Side-chain swaps in a minibinder against a DUF4189 protein

The target was the DUF4189 domain-containing protein from Gordonia asplenii.

Target sequence: MNLNIKRALTGGLLAMAASGAMLVPAQASAASNHWGAISYSPSTHAWGTAINFSSAGDARYVAKDKCGQSDCQVMTLNDNCGALVRNTSTNAFWWAYAPTRTAARAQAFEFAGWNPNTVLLTSTCVGD

Starting sequence of the 76-residue minibinder: DEMDVLEEIYEELKEKYGDEPEAEEAFESMKEALENGDPKAFFKGLFELLEVLVENGLMSDDEVDELLKKIAEMFA

In silico complex, binder last:
């Protein structure tokens, strides 16, 4: 009796989740200009940005293309802001995203330890 | 000297924004950091100031970015 009850509950939950509850909310949002990216090359200090793209992949590709180096790394933005900082004496860098440019800058500098040898390379928002 | 550069930054900002009542606490934090020889505390106070200035419409985000780049050049 107990095994049949457990199997029925498990099967019913999986069937309902698989068949009726699947929404595609990101598909509708992906049709608008919600995406951006920041790309950075630690070896060269080159960077690139992209904002207001309808897909994350396009934003990442454009930012990486603008960065233009084989070691370009990418951070994605979704309806938010990003900031990129580097240490002027080493090859260290930090980036952050947040709801505002002020918050993104502050978070990137906090990751960098509030060191005065830290320089802001860029900050940007989706919607700029 | 690093602290001399930070003091110069403090004085320039104090001259331009020192009359803003919302900025008083941030300037006090920066001044205390200069007195203590603490550059990390100075930058935390600077970012408190910049947040207040942006919130009150006294600086734009682009002006903040330009200021931070200018400050980095002073250490070069």
């Amino acid at each position: 009796m107990n095994l049949n009850i457990k199997r029925a509950l498990t099967g019913g939950l999986l069937a309902m989740a698989a068949s009726g509850a699947m929404l595609v909310p990101a598909q509708a949002s992906a049709a608008s200009n919600h995406w951006g990216a920041i790309s950075y090359s630690p070896s060269t200090h080159a960077w690139g940005t992209a904002i207001n793209f309808s897909s994350a992949g396009d934003a990442r590709y454009v930012a990486k293309d603008k960065c233009g180096q084989s070691d370009c790394q990418v951070m994605t933005l979704n309806d938010n802001c990003g900031a990129l900082v580097r240490n002027t004496s080493t090859n260290a860098f930090w980036w952050a995203y947040a709801p505002t440019r002020t918050a993104a800058r502050a978070q990137a500098f906090e990751f960098a330890g509030w060191n005065p040898n830290t320089v802001l390379l860029t900050s940007t928002c989706v919607g700029d | 000297d690093e602290m001399d550069v930070l003091e110069e930054i403090y004085e320039e900002l104090k001259e331009k924004y020192g009359d803003e009542p919302e900025a008083e606490e941030a300037f006090e934090s920066m001044k205390e950091a200069l007195e203590n020889g603490d550059p990390k505390a100075f930058f935390k106070g600077l970012f408190e100031l910049l947040e207040v200035l942006v919130e009150n419409g006294l600086m734009s985000d682009d002006e903040v970015d330009e200021l931070l780049k200018k400050i980095a050049e002073m250490f070069a």

All the structures and binding outcomes described here were predicted by computation, and none was measured.

The first trial made the swap E51S in the binder's third helix, and the design ranked better. The glutamate had rested against the target's T102, whereas the shorter serine only grazed it. A long, charged side chain is costly to shield from water unless it finds a partner, so removing one that formed no salt bridge may have been a relief. The design with S51 became the baseline, the best design so far and the one on which the next swap was made.

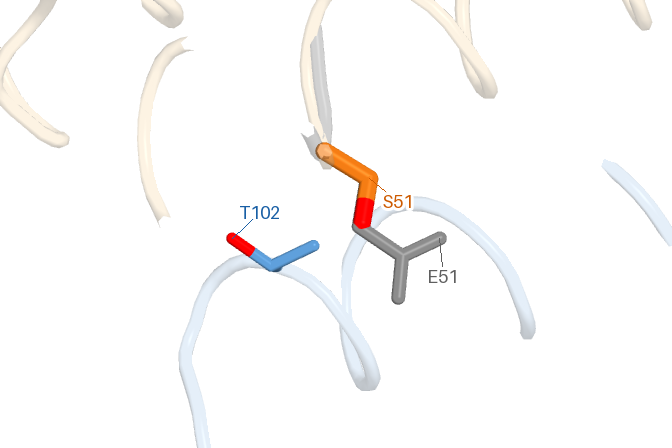
E51S beside the target's T102, with the old side chain in gray, the new one in orange and target residues in blue. Here and below, any dashes link polar atoms that lie close in one sampled model; the discussion ignores those that don't recur across predictions.

Trial 2 introduced V64I in the binder's fourth helix, and predicted binding was greatly reduced. The valine had sat against the target's R105. With isoleucine, the binder could not be placed reliably on the target, leaving no new contacts to interpret. Isoleucine is only one carbon larger, which suggests that there was little spare room beside the arginine. V64 stayed.

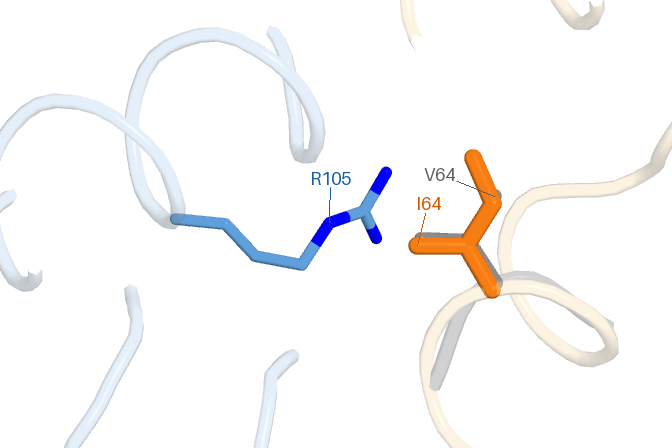
V64I near the target's R105, with the variant superimposed on the earlier pose.

In trial 3, D65E ranked far worse than the baseline. This fourth-helix aspartate had formed salt bridges with the target's R101 and R105, touched L120 and hydrogen-bonded to S123. Glutamate kept those interactions and also leaned on R105, but the binder's D62 lost its salt bridge to R101. The longer side chain may have disturbed the arrangement of charges around the arginines, even though its own charge was the same. The swap was dropped.

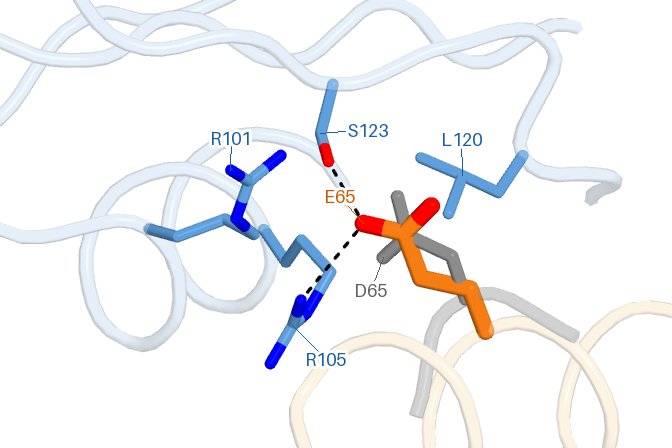
D65E among the target's R101, R105, L120 and S123.

Trial 4 combined V5T in the first helix with K69R in the fourth, and predicted binding improved. Binder position 5 had no consistent contact with the target before or after. At position 69, lysine had only brushed the target's L120 and L121, while arginine hydrogen-bonded to the backbone of both. The binder's L68 also settled back against L120, as in the starting design. Arginine's broad tip offers several hydrogen-bond donors, which suits the exposed carbonyls of a strand. That makes K69R the likelier contributor, although neither swap was tested alone. Both entered the baseline.

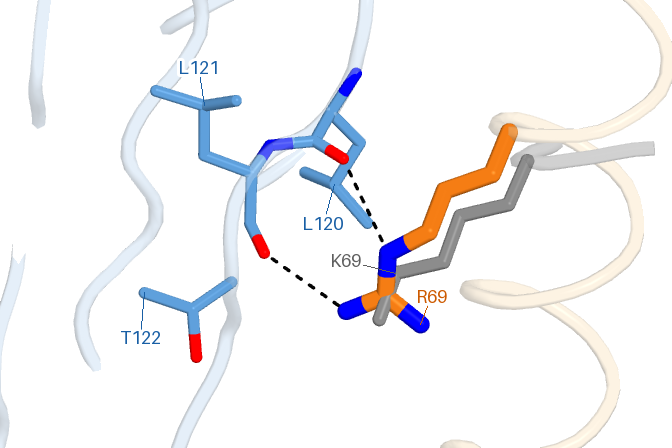
K69R alongside the target's L120, L121 and T122.

E2Y and D65Y came together in trial 5, which ranked far worse. The binder's E2, in the first helix, had made only glancing contact with the target's P116. D65 had engaged the target's R101, R105 and L120, along with both the side chain and backbone of S123. The variant had no dependable bound structure. Replacing a small acid with a bulky, neutral ring would be expected to break that polar network, but the effects of the two swaps could not be separated. Neither was kept.

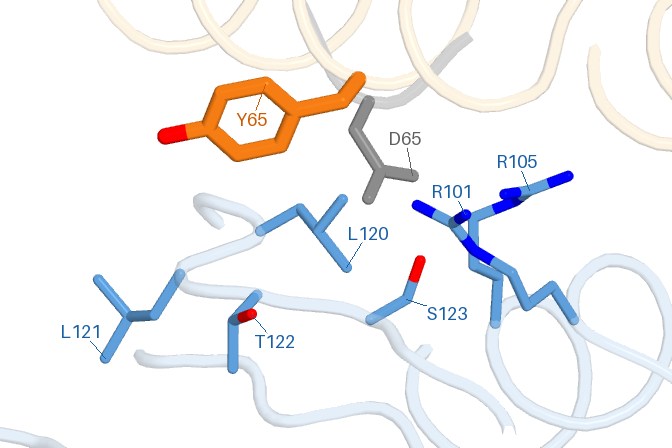
D65Y superimposed on the earlier pose, with the target's R101, R105 and L120 through S123.

Trial 6 tested K44F in the third helix, and predicted binding fell sharply. Lysine had lain against the target's W114, and phenylalanine did too, while the binder's F43 gained a contact with the same tryptophan. These contacts do not explain the loss. One possibility is that lysine's positive charge and flexible chain suited the electron-rich tryptophan better than a rigid, neutral ring did. The baseline retained K44.

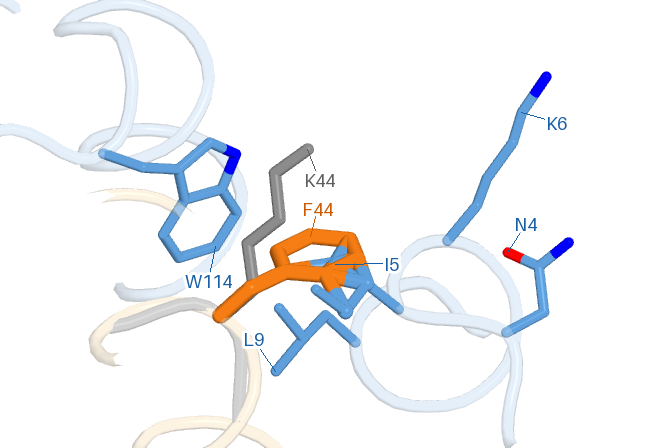
K44F with the target's W114, N4, I5, K6 and L9, the old binder superimposed on the new pose.

Trial 7 paired D65E with R69Y and ranked far worse. In the baseline, D65 held the target's R101, R105 and S123, and R69 bonded to the backbone of its L120 and L121. No trustworthy placement emerged for the variant. D65E had already been very damaging alone, so the tyrosine's share is unknown, although its hydroxyl would be a limited substitute for arginine's donors. Both swaps were discarded.

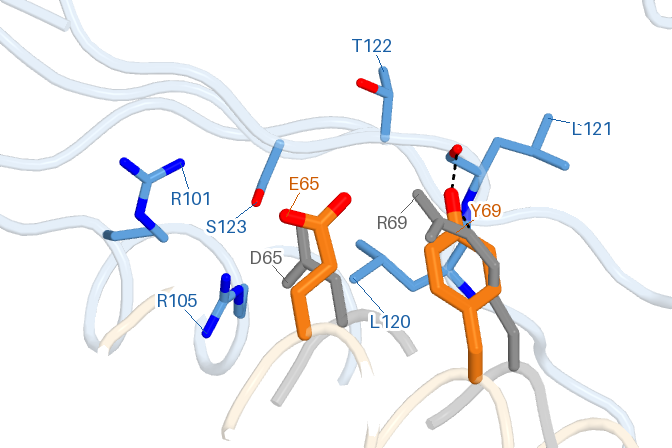
D65E and R69Y with the target's R101, R105 and L120 through S123.

With K44A and L68I in trial 8, predicted binding was greatly reduced. The binder's K44 had contacted the target's W114, and L68, in the fourth helix, had met the target's L120. How the variant would sit was left uncertain. Alanine removes most of lysine's reach as well as its charge, and isoleucine moves leucine's branch closer to the backbone, so either could have spoiled the fit. The baseline stood.

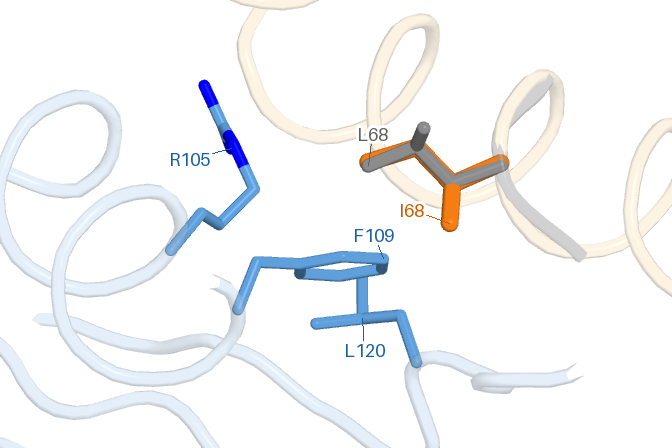
L68I superimposed on the earlier pose, near the target's R105, F109 and L120.

Trial 9 made the swap F75M near the end of the fourth helix, and it ranked better. Phenylalanine had pressed against the target's P116, whereas methionine lightly touched P116 and N117. Lighter contact does not by itself account for a gain. Perhaps a flexible side chain was easier to accommodate beside this target loop than a rigid ring. M75 was carried forward, joining T5, S51 and R69.

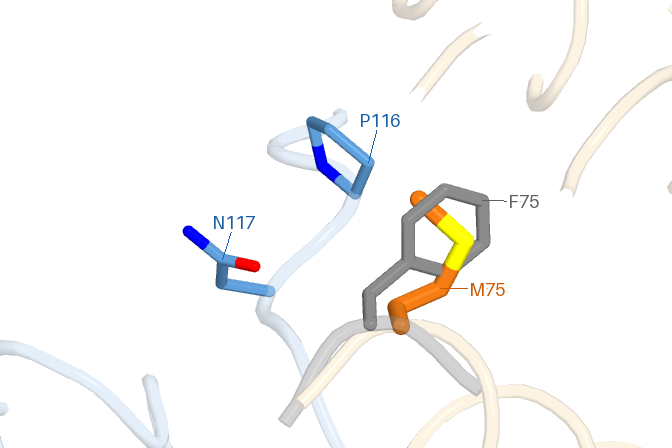
F75M beside the target's P116 and N117.

In trial 10, A72T reduced predicted binding. The fourth-helix alanine had nestled against the target's V119. Threonine kept that contact and added a hydrogen bond to the backbone of the target's T118, but the binder's F43 lost contact with the target's F109. The larger, branched side chain may have nudged the binder enough to trade aromatic packing for a less valuable polar bond. A72 remained in the baseline.

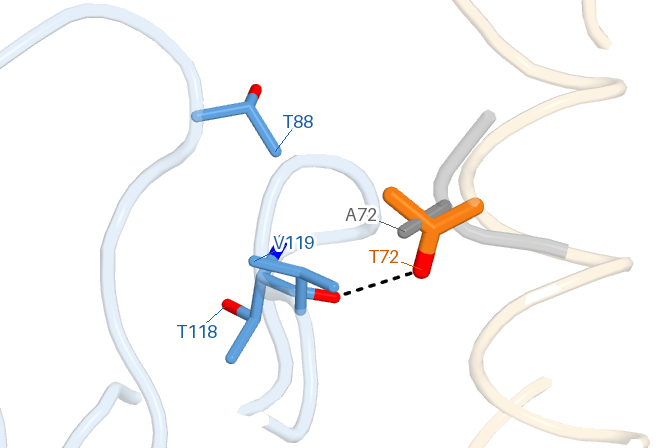
A72T with the target's T88, T118 and V119.

Trial 11, K44L, ranked far worse. Where lysine had rested on the target's W114, the leucine variant gave no reliable interface. Leucine is hydrophobic and might seem a natural neighbor for tryptophan. Taken with K44F, however, this result suggests that hydrophobicity was not enough here, and that lysine's charge or slender shape mattered. The swap was not kept.

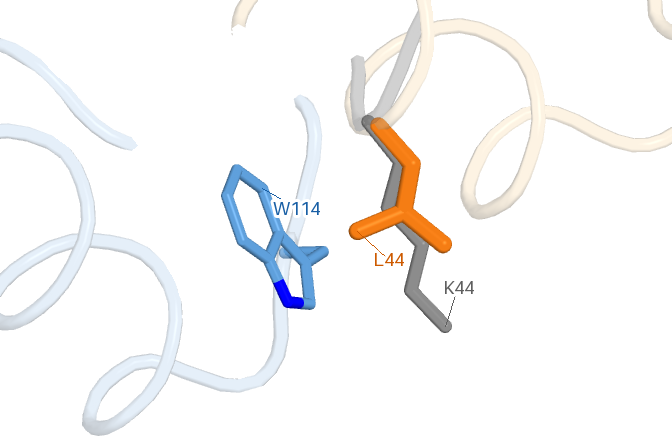
K44L by the target's W114, with the variant superimposed on the earlier pose.

Trial 12 introduced D62Y in the fourth helix, with a large reduction in predicted binding. Aspartate had formed a salt bridge with the target's R101, and tyrosine found no lasting partner. The binder's D61 picked up a bridge to R101 and its F43 gained contact with the target's W114, while its D65 lost the hydrogen bond to the backbone of the target's S123. The new contacts apparently could not replace the original polar arrangement. D62 was retained.

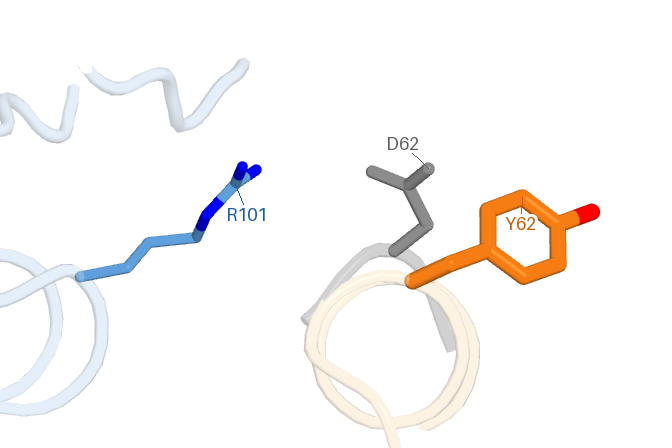
D62Y next to the target's R101.

After R69Q in trial 13, predicted binding was essentially unchanged. Arginine had hydrogen-bonded to the backbone of the target's L120 and L121, and glutamine kept the bond to L120. Since a neutral amide served about as well, reaching the strand with a suitable donor probably mattered more than carrying a positive charge. With no clear gain, the baseline kept R69.

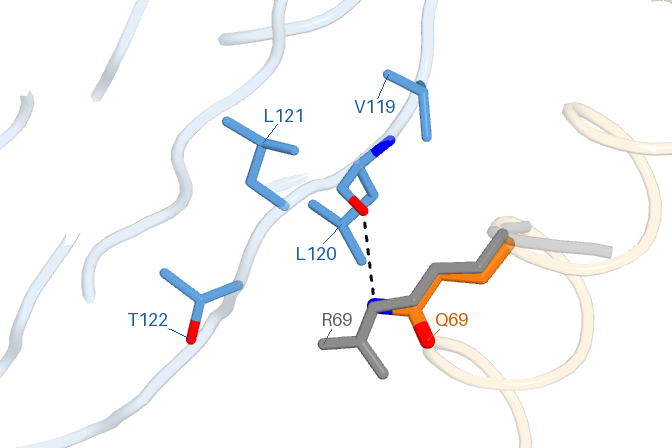
R69Q along the target's V119, L120, L121 and T122.

Trial 14 combined K44I with D61L, and the design ranked far worse. The binder's K44 had lain on the target's W114, while D61, in the fourth helix, had touched the target's R101 and formed a salt bridge with R105. The variant's position on the target was unresolved. Leucine cannot form that bridge, but other replacements of K44 had been very costly on their own, so the loss cannot be assigned to D61L. Neither swap went forward.

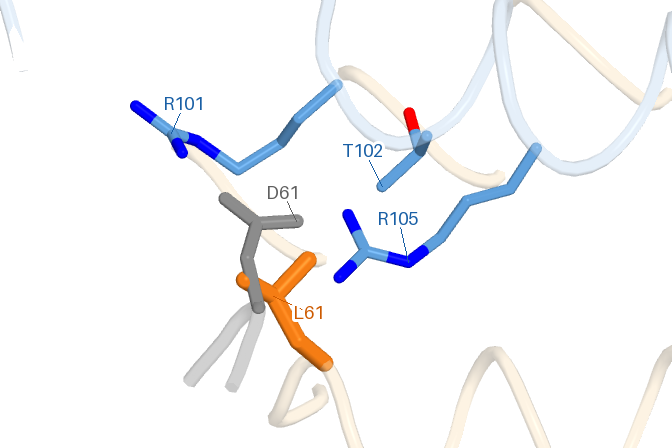
D61L with the target's R101, T102 and R105.

In trial 15, F43E in the third helix greatly reduced predicted binding. The phenylalanine had fitted against the target's F109 and P116, and with glutamate no credible bound arrangement was found. Aromatic and proline rings make good partners for another ring, but offer a carboxylate little in return for the water it must shed. That mismatch is the likely cause. F43 stayed.

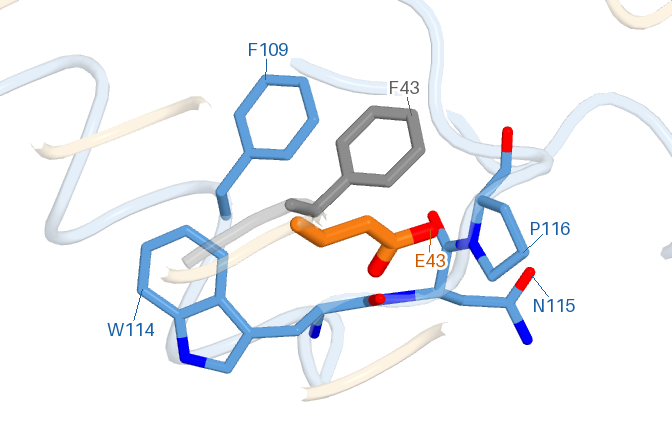
F43E superimposed on the earlier pose, with the target's F109, W114, N115 and P116.

Trial 16 joined E2Q with L68I and ranked worse. Glutamine at binder position 2 skimmed the target's P116, just as glutamate had. Isoleucine at 68 kept leucine's contact with the target's L120 and also reached F109. Meanwhile, the binder's F43 lost its own contact with F109, and D65 lost its bond to the backbone of the target's S123. The altered branching may have displaced these neighbors, though L68I was never tested alone. Both swaps were left behind.

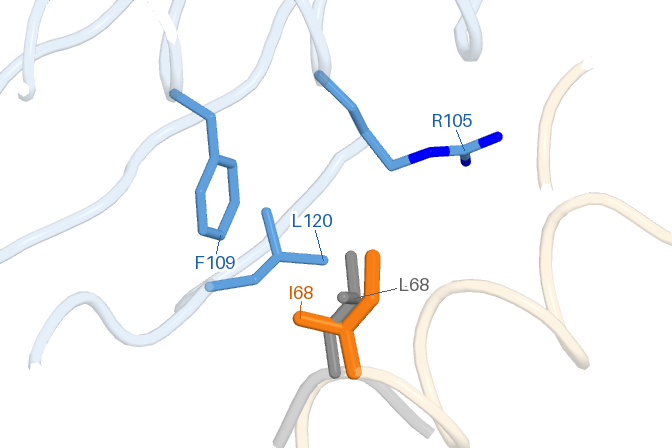
L68I among the target's R105, F109 and L120.

Trial 17 tested S51A, which ranked about level with the baseline. Alanine, like serine, made only faint contact with the target's T102. The serine hydroxyl therefore seemed dispensable, which supports the idea that the gain in the first trial came from removing glutamate's bulk or charge. S51 was kept.

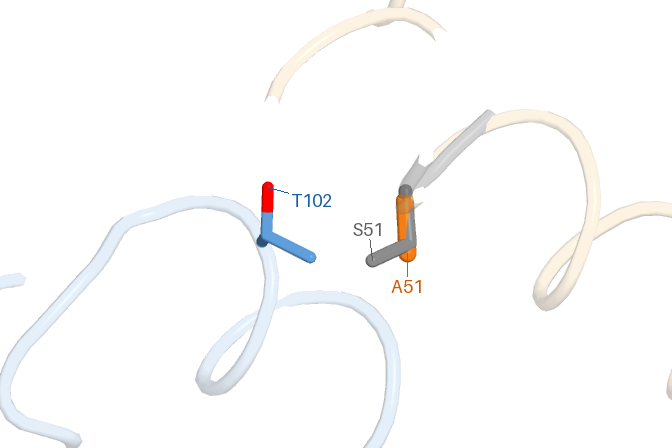
S51A beside the target's T102.

Trial 18 made the swap V64L, and predicted binding dropped steeply. Valine had tucked against the target's R105, while the leucine variant could not be positioned with any certainty. Leucine and isoleucine branch differently, yet both add a carbon and both ranked far worse, pointing to size as the probable limit. V64 remained.

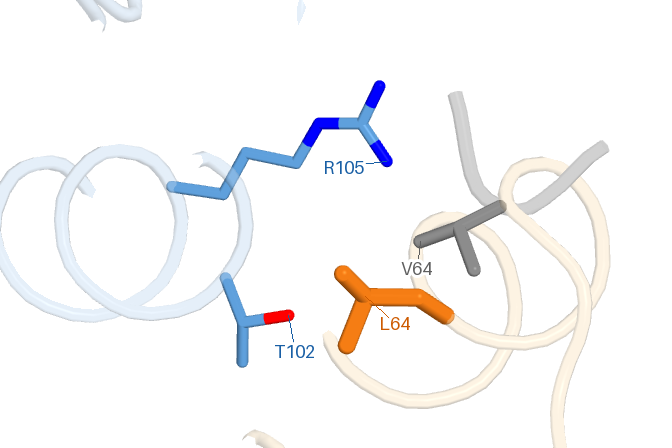
V64L near the target's T102 and R105, with the variant superimposed on the earlier pose.

The best design overall was the baseline established in trial 9, carrying V5T, E51S, K69R and F75M. It ranked far better than the starting design, and its interface was predicted with confidence.

Final sequence: DEMDTLEEIYEELKEKYGDEPEAEEAFESMKEALENGDPKAFFKGLFELLSVLVENGLMSDDEVDELLRKIAEMMA

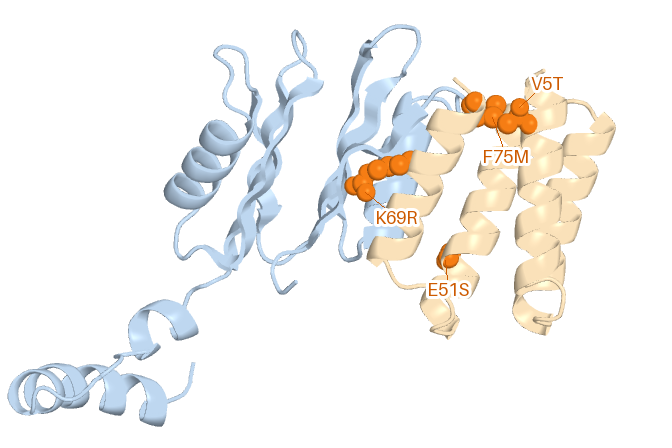
The whole final complex, with the target in pale blue, the binder in pale orange and the side chains that differ from the start as orange spheres.

Against this target, the predictions favored a binder whose third helix covered a largely nonpolar patch. The binder's F43 met the target's F109 and P116, and an acid in its place was strongly disfavored. The binder's F47 lay across the target's R105, A106, F109 and W114, with P39 against P116 and K40 against W114, although these three binder positions were never varied. At binder position 44, also beside W114, lysine was preferred: every design with a nonpolar replacement ranked far worse.

On the fourth helix, the predictions favored aspartates at 61, 62 and 65 facing the target's R101 and R105. The evidence was direct for D62 and for D65, where even glutamate was costly, while D61 was changed only alongside another swap. Binder position 64 did best with valine and position 72 with alanine, and leucine appeared preferable to isoleucine at 68. Position 69 suited a hydrogen-bond donor, arginine or glutamine, that could reach the target's backbone around L120.

At the margins, the predictions favored a small, neutral residue at binder position 51 and methionine over phenylalanine at 75. The swaps to avoid were those that enlarged closely fitted side chains, replaced the charged partners of the target's arginines and tryptophan with nonpolar or aromatic groups, or put an acid on the nonpolar patch. Several designs gained a contact and still ranked worse, so any new interaction had to be weighed against what shifted elsewhere in the interface.